# Minibinder variants against Drosophila Ced-6

The target is the PID domain of the PTB domain-containing adapter protein Ced-6 from Drosophila melanogaster.

Target sequence: ISGHAVYLVKFFGNLSVDQPKGIEVVKEAIRKLQFAQQMKKAETGTQEKFKKLEITISIKGVAIQEPRTHKILHQFPLYNISYCADEKGVKKFFSFIAKTVKTQDGSDPTSNGHANGNGDGSAKVEESHECFVFISNKLASDITLTIGQAFDLAYRKYMDSTEKTNLSKAQQQINHLQQTVNV

Starting binder sequence: SEEEEKLEEKFKRKYKKFSKELRKVGRMDEKEHATGGEGVDEAENERIEAGHREAFAEMAEVFLKVMKVFFE

In silico complex, binder last:
């Protein structure tokens, strides 16, 4: 990809998982989300419609956005994405697992009073893995390919930039040594 | 360093393998489409799908290691 790619998908849900990868980890997450949907249907008597979201992929990472407003709901750099999977069945699921870093927004889930009343950096950075699950209408392999291409492109651009920096530093050292000899 | 060169070569190999495994998925999907699912080898299809998932995970793991080496 030369810029970014956008995929319109239905959001099935997300939850924390214990492992950064593995098809059994994804299957367990899907079972938990399916059970939650069944319980909600039993309590309300109605099937809730799944929200349509965009998955936006570029060398900067993977973002999940609202279609009309383009509001970013979740955003992950490529190095935090550890797994992509599809799941066969009546509904075609696409899933990915991403490392998330909790900040003060993610570490403060509305207790009625903060024990320390601290919002300015007392929230420690904690790493967890989040599994995001979508109903993808046969887009799963396309999305996976696009993420892989973004990995390759980001790697190539990073390597090219690093090589130019190293060559520039080496040339500066050569020029300095030549200047010292001539002076 | 030698470790950095080995890691870069490893990423290139993992990405190449990922690409090959994903092409297998593409051919599997075309075959199913053309036959309407008749004569589908379920065990072979599962092996192909497992293969690309594993290849992605291996590539992603190496990508993270490359980024850590070059950003430290």
């Amino acid at each position: 990809i030369s810029g970014h790619a956008v995929y319109l998908v239905k959001f099935f849900g997300n939850l924390s998982v214990d492992q950064p990868k593995g098809i059994e980890v994804v299957k367990e997450a899907i079972r938990k989300l399916q059970f939650a949907q069944q319980m909600k249907k039993a309590e309300t008597g109605t099937q809730e419609k799944f929200k349509k979201l965009e998955i936006t992929i570029s060398i900067k990472g993977v973002a999940i956005q609202e279609p009309r407003t383009h509001k970013i709901l979740h955003q992950f750099p490529l190095y935090n994405i550890s797994y992509c999977a599809d799941e066969k069945g009546v509904k075609k699921f696409f899933s990915f697992i991403a490392k998330t870093v909790k900040t003060q927004d993610g570490s403060d889930p509305t207790s009625n009073g903060h024990a320390n009343g601290n919002g300015d950096g007392s929230a420690k950075v904690e790493e967890s893995h989040e599994c995001f699950v979508f109903i993808s209408n046969k887009l799963a392999s396309d999305i996976t390919l696009t993420i892989g291409q973004a990995f390759d492109l980001a790697y190539r651009k990073y390597m090219d930039s690093t090589e130019k920096t190293n060559l520039s530093k080496a040339q500066q050292q050569i020029n300095h040594l030549q200047q010292t000899v001539n002076v | 360093s030698e470790e950095e060169e080995k890691l870069e070569e490893k990423f290139k190999r993992k990405y190449k393998k990922f690409s090959k495994e994903l092409r297998k998925v593409g051919r599997m999907d075309e075959k199913e489409h053309a036959t309407g699912g008749e004569g589908v080898d379920e065990a072979e299809n599962e092996r192909i799908e497992a293969g690309h998932r594993e290849a992605f995970a291996e590539m992603a793991e190496v990508f993270l290691k490359v980024m850590k080496v070059f950003f430290e």

All structures and binding outcomes here are computed predictions, and none has been measured.

## Trial 1: K12→F

Binder K12, in helix 1, only grazes target Y155. Replacing it with phenylalanine is computed to be neutral, so the starting sequence remains the working design. The new ring finds no lasting partner on the target, which probably explains why the extra hydrophobic surface adds nothing.

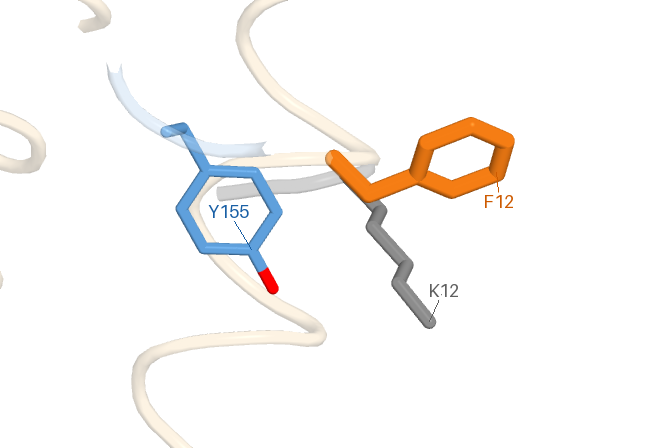
K12→F beside target Y155, with the old side chain in gray, the new one in orange and target residues in blue. Only one of the repeated predictions is pictured each time, with dashes for its possible hydrogen bonds; the description keeps to bonds found in a majority of the models.

## Trial 2: Y15→S

In helix 1, binder Y15 rests against target D152. Predicted binding is about the same with serine, and the substitution is not kept. S15 donates a hydrogen bond to D152, a polar contact that may make up for the lost ring packing.

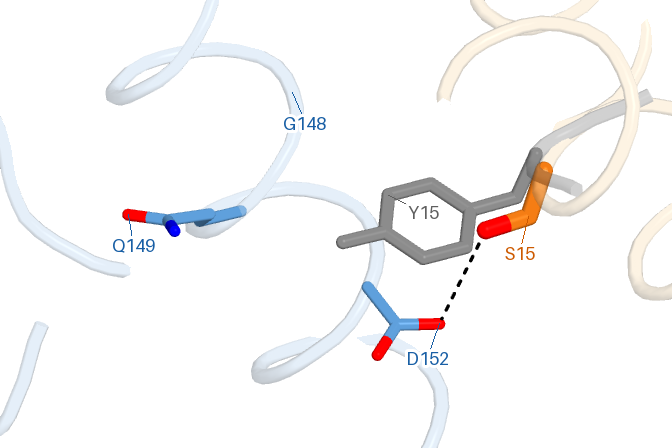
Y15→S with target G148, Q149 and D152.

## Trial 3: Y15→R + E49→Q + V66→L

Binder Y15 lies against target D152. In helix 2, binder E49 forms a salt bridge with target K88 near the like-charged D86, while binder V66 has no stable target contact. Together the substitutions are predicted to diminish binding sharply, and all are dropped. The binder can no longer be placed reliably on the target, so contacts cannot explain the loss or tie it to one substitution.

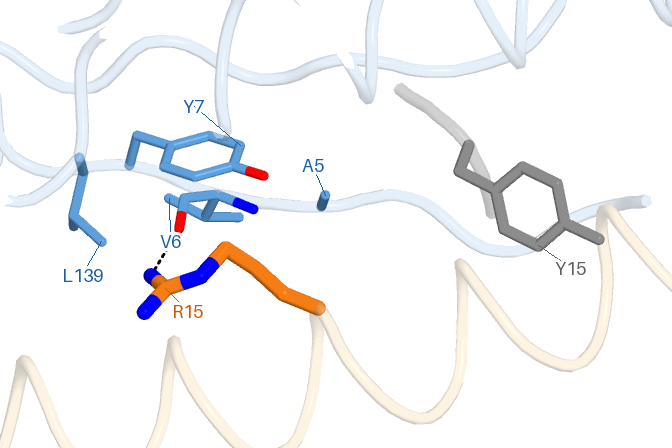
Y15→R, with the old binder overlaid on the new pose and target A5, V6, Y7 and L139 drawn.

## Trial 4: E72→L

E72, in the loop at the binder's C-terminus, makes no persistent contact with the target. Leucine here is predicted to boost binding and enters the working design. L72 settles against target Y79, which binder F63, L64 and M67 already contact. Trading a carboxylate for a nonpolar side chain likely extends this hydrophobic cluster.

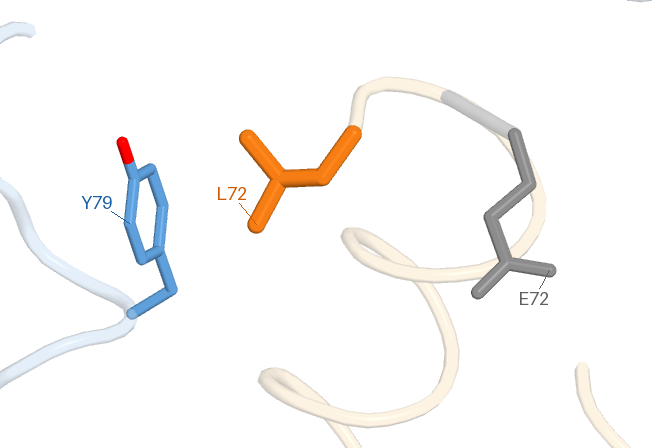
E72→L beside target Y79, with the old binder overlaid on the new pose.

## Trial 5: D29→I

Binder D29, in helix 1, just brushes target S141. The change to isoleucine is computed to be favorable and is carried forward. I29 lies along a target helix, touching S141, D142 and L145. It plausibly helps by covering L145 and removing a negative charge near D142. Farther away, binder E8 and F11 gain contacts with target Y158, and binder Y15 hydrogen-bonds to the backbone of target F151.

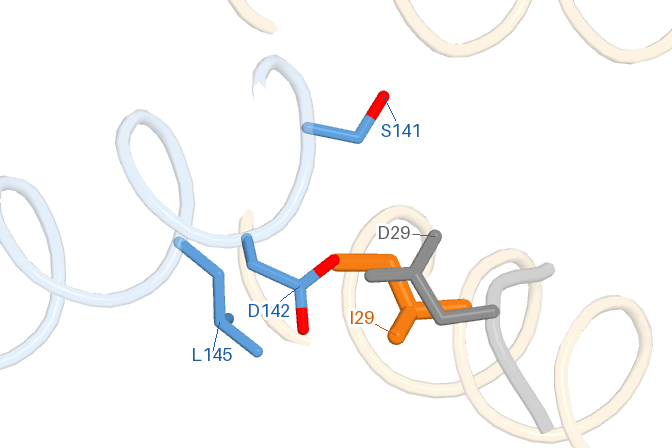
D29→I with target S141, D142 and L145, the old binder overlaid on the new pose.

## Trial 6: L64→F

Binder L64, in helix 2, leans on target Y79. Phenylalanine leaves predicted binding essentially unchanged, and the working design keeps leucine. F64 still meets Y79 and also reaches target K99. Either hydrophobic side chain seems to cover the tyrosine adequately.

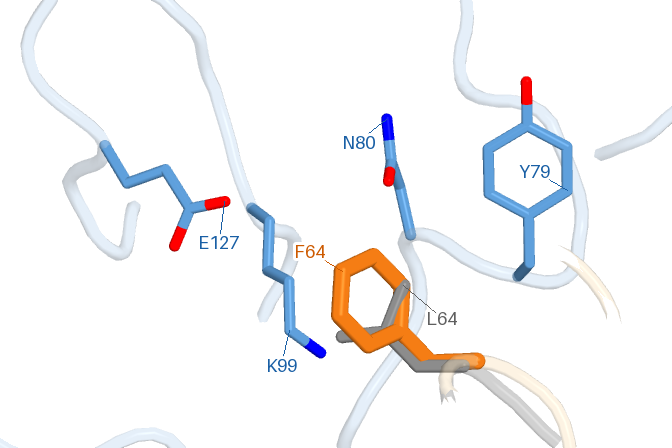
L64→F with target Y79, N80, K99 and E127.

## Trial 7: L22→K

From helix 1, binder L22 contacts target L145, G148 and Q149. Lysine is computed to be neither favorable nor unfavorable and is not adopted. K22 stays against L145 and G148 and forms a salt bridge with target D152. Its long hydrocarbon stem probably stands in for leucine, while the ion pair may only repay the cost of bringing a charge into the interface.

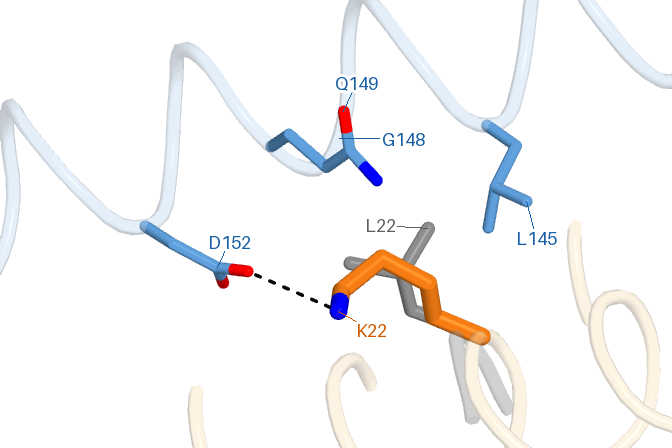
L22→K with target L145, G148, Q149 and D152.

## Trial 8: K12→F + E49→H + F71→Y

In the working design, binder K12 touches target M159, and binder E49 pairs with target K88 close to D86. Binder F71, at the end of helix 2, sits against target Y158. The combination is predicted to make little difference to binding and is set aside.

F12 only skims target Y155, and H49 hydrogen-bonds to target D86 and S141. Y71 meets target Y79 and hydrogen-bonds to the backbone of target I59. Relief of the repulsion with D86 may be offset by the lost salt bridge, though the individual effects cannot be separated.

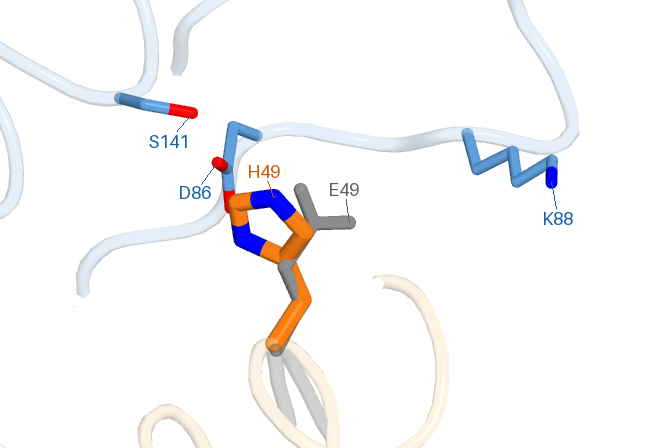
E49→H with target D86, K88 and S141.

## Trial 9: E8→L

Early in helix 1, binder E8 accepts a hydrogen bond from target Y158. The computed effect of leucine is neutral, so E8 stays. L8 gives up that bond and rests on target M159, which suggests an even trade of a polar contact for a nonpolar one.

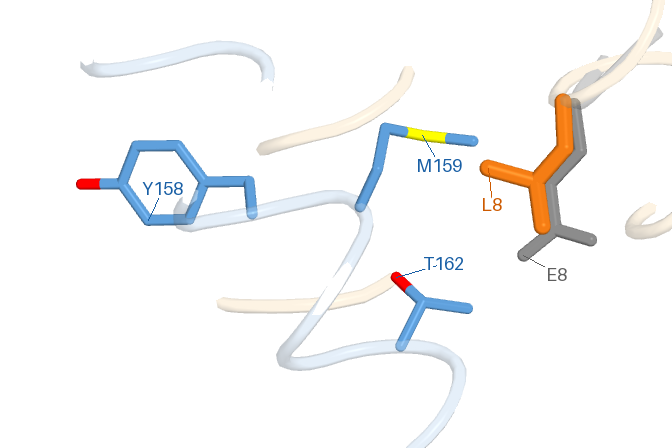
E8→L with target Y158, M159 and T162.

## Trial 10: M67→I

Binder M67 belongs to the helix 2 cluster around target Y79. Isoleucine is predicted neither to boost nor to diminish binding, and methionine is retained. I67 contacts the same tyrosine, so nonpolar character may matter more here than exact shape.

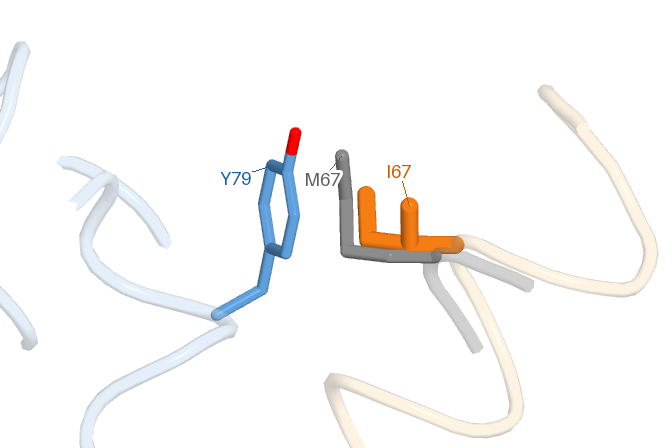
M67→I beside target Y79.

## Trial 11: K68→Q

Binder K68, late in helix 2, holds its positive charge near target K99. With glutamine, predicted binding stays level, and the working design is unchanged. Q68 removes the like-charge pairing but hardly reaches K99, and binder L72 loses contact with target Y79. The repulsion may have been mild to begin with, since flexible lysines can turn toward water.

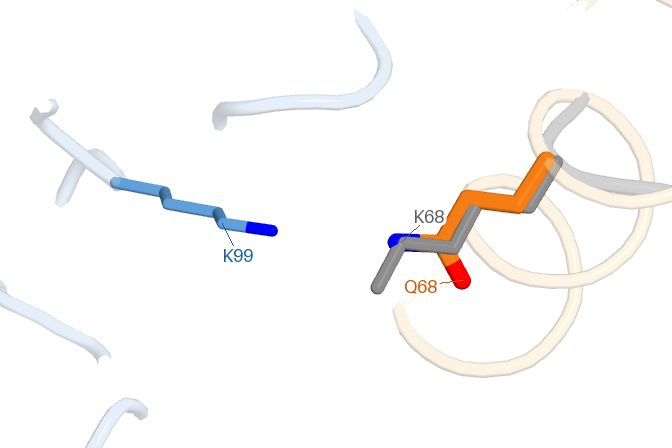
K68→Q beside target K99.

## Trial 12: Y15→H + I29→V + M59→F

Binder Y15 contacts target F151, D152 and Y155 and hydrogen-bonds to the F151 backbone. Binder I29 covers target S141, D142 and L145, and binder M59, in helix 2, touches F151. This set is computed to be favorable, and all three substitutions join the working design.

H15 hydrogen-bonds to D152 while staying against Y155, V29 retains S141 and L145, and F59 spans F151 and Y155. Binder H33 also gains a hydrogen bond to target D142. Broader aromatic packing and polar partners for the aspartates could both contribute, but no substitution can be credited alone.

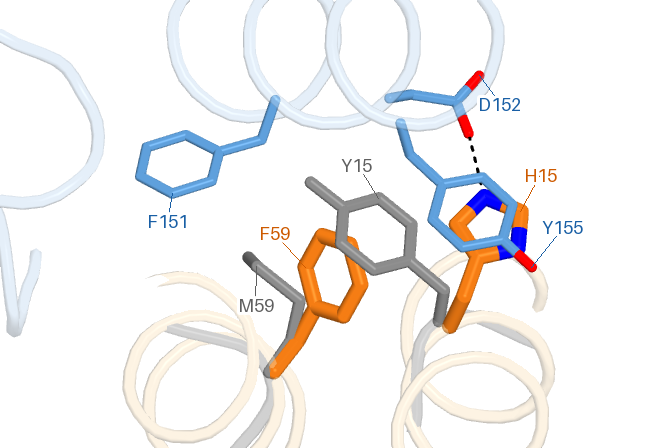
Y15→H + M59→F with target F151, D152 and Y155.

## Trial 13: H15→I

Binder H15 hydrogen-bonds to target D152 and lies against target Y155. Isoleucine is predicted to diminish binding greatly, so histidine stays. I15 still touches Y155, but its side chain cannot bond to D152. Binder S19 picks up hydrogen bonds to target D152 and R156, while binder F11 loses target Y155 and Y158, and binder K12 loses target M159.

The tolerated tyrosine, serine and histidine all carry a hydrogen-bonding group. A branched, nonpolar side chain beside the aspartate may be a poor match that also unsettles nearby packing.

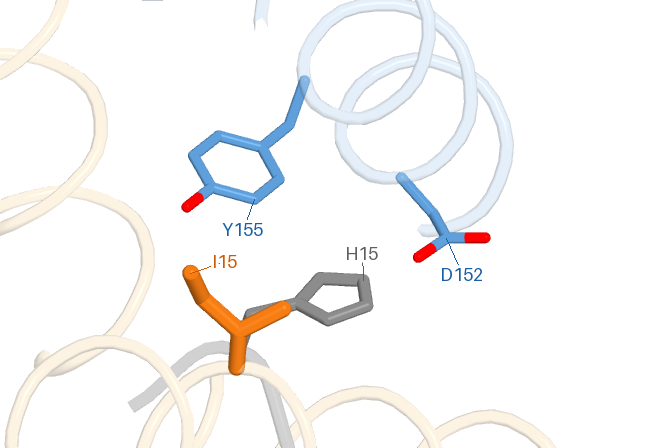
H15→I with target D152 and Y155.

## Trial 14: E8→L + E49→M + M67→I

Binder E8 hydrogen-bonds to target Y158, binder E49 sits against the like-charged target D86, and binder M67 touches target Y79. Taken together, the substitutions are computed to be neutral and are not kept. L8 meets target T162, M49 lies across target D86, S141 and T144, and I67 contacts Y79 and Y158. Binder E46 now approaches D86, so the repulsion may simply have moved.

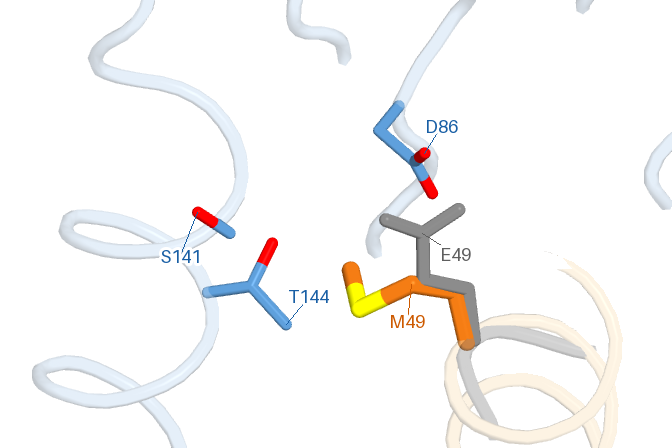
E49→M with target D86, S141 and T144.

## Trial 15: E42→W

Binder E42, in helix 2, makes only glancing contact with target K88. Tryptophan brings no appreciable change in predicted binding and is not adopted. W42 does lie against K88, but covering a flexible loop lysine probably offers little.

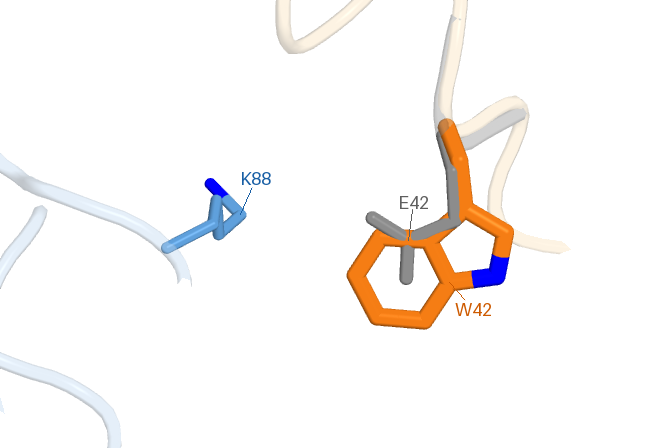
E42→W beside target K88.

## The resulting design

The best design overall is the working design from trial 12, which differs from the start by Y15→H + D29→V + M59→F + E72→L. Together these substitutions are predicted to boost binding greatly.

Final binder sequence: SEEEEKLEEKFKRKHKKFSKELRKVGRMVEKEHATGGEGVDEAENERIEAGHREAFAEFAEVFLKVMKVFFL

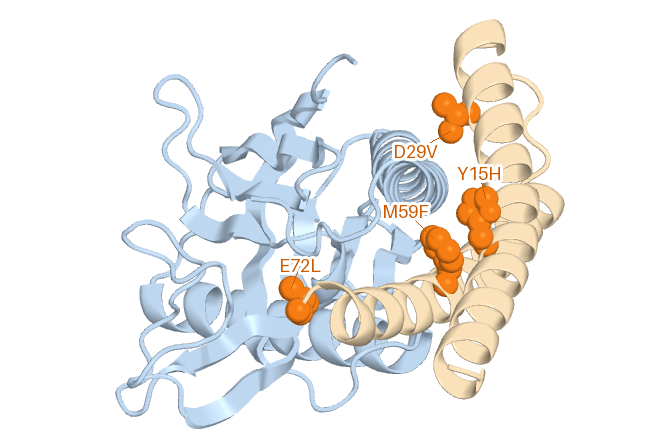
The whole final complex, with the target in pale blue, the binder in pale orange and the side chains that differ from the start as orange spheres.

## What this target wants from a binder

The predictions favor a broad hydrophobic face spread over both binder helices. In helix 2, F56, F59, A60 and F63 gather around target F151, while binder F63, L64, M67 and the terminal L72 cover target Y79. Binder R53 lies against target Y83 and A85, and binder E61 forms a salt bridge with target K21. Positions 53, 56, 60, 61 and 63 are never varied, so their importance is inferred from contacts alone.

Helix 1 follows a target helix, with binder F11, F18, L22, V25 and V29 covering the stretch from target S141 to M159. The clearest computed gains come from replacing poorly engaged acidic residues with aliphatic ones at binder positions 29 and 72. Position 15 instead appears to need a hydrogen-bonding side chain, such as histidine, beside target D152.

The predictions argue against isoleucine at binder position 15 and against the combination Y15→R + E49→Q + V66→L. They show no benefit from aromatic rings at binder positions 12, 42 or 64, or from the variants that remove a like charge at 49 or 68.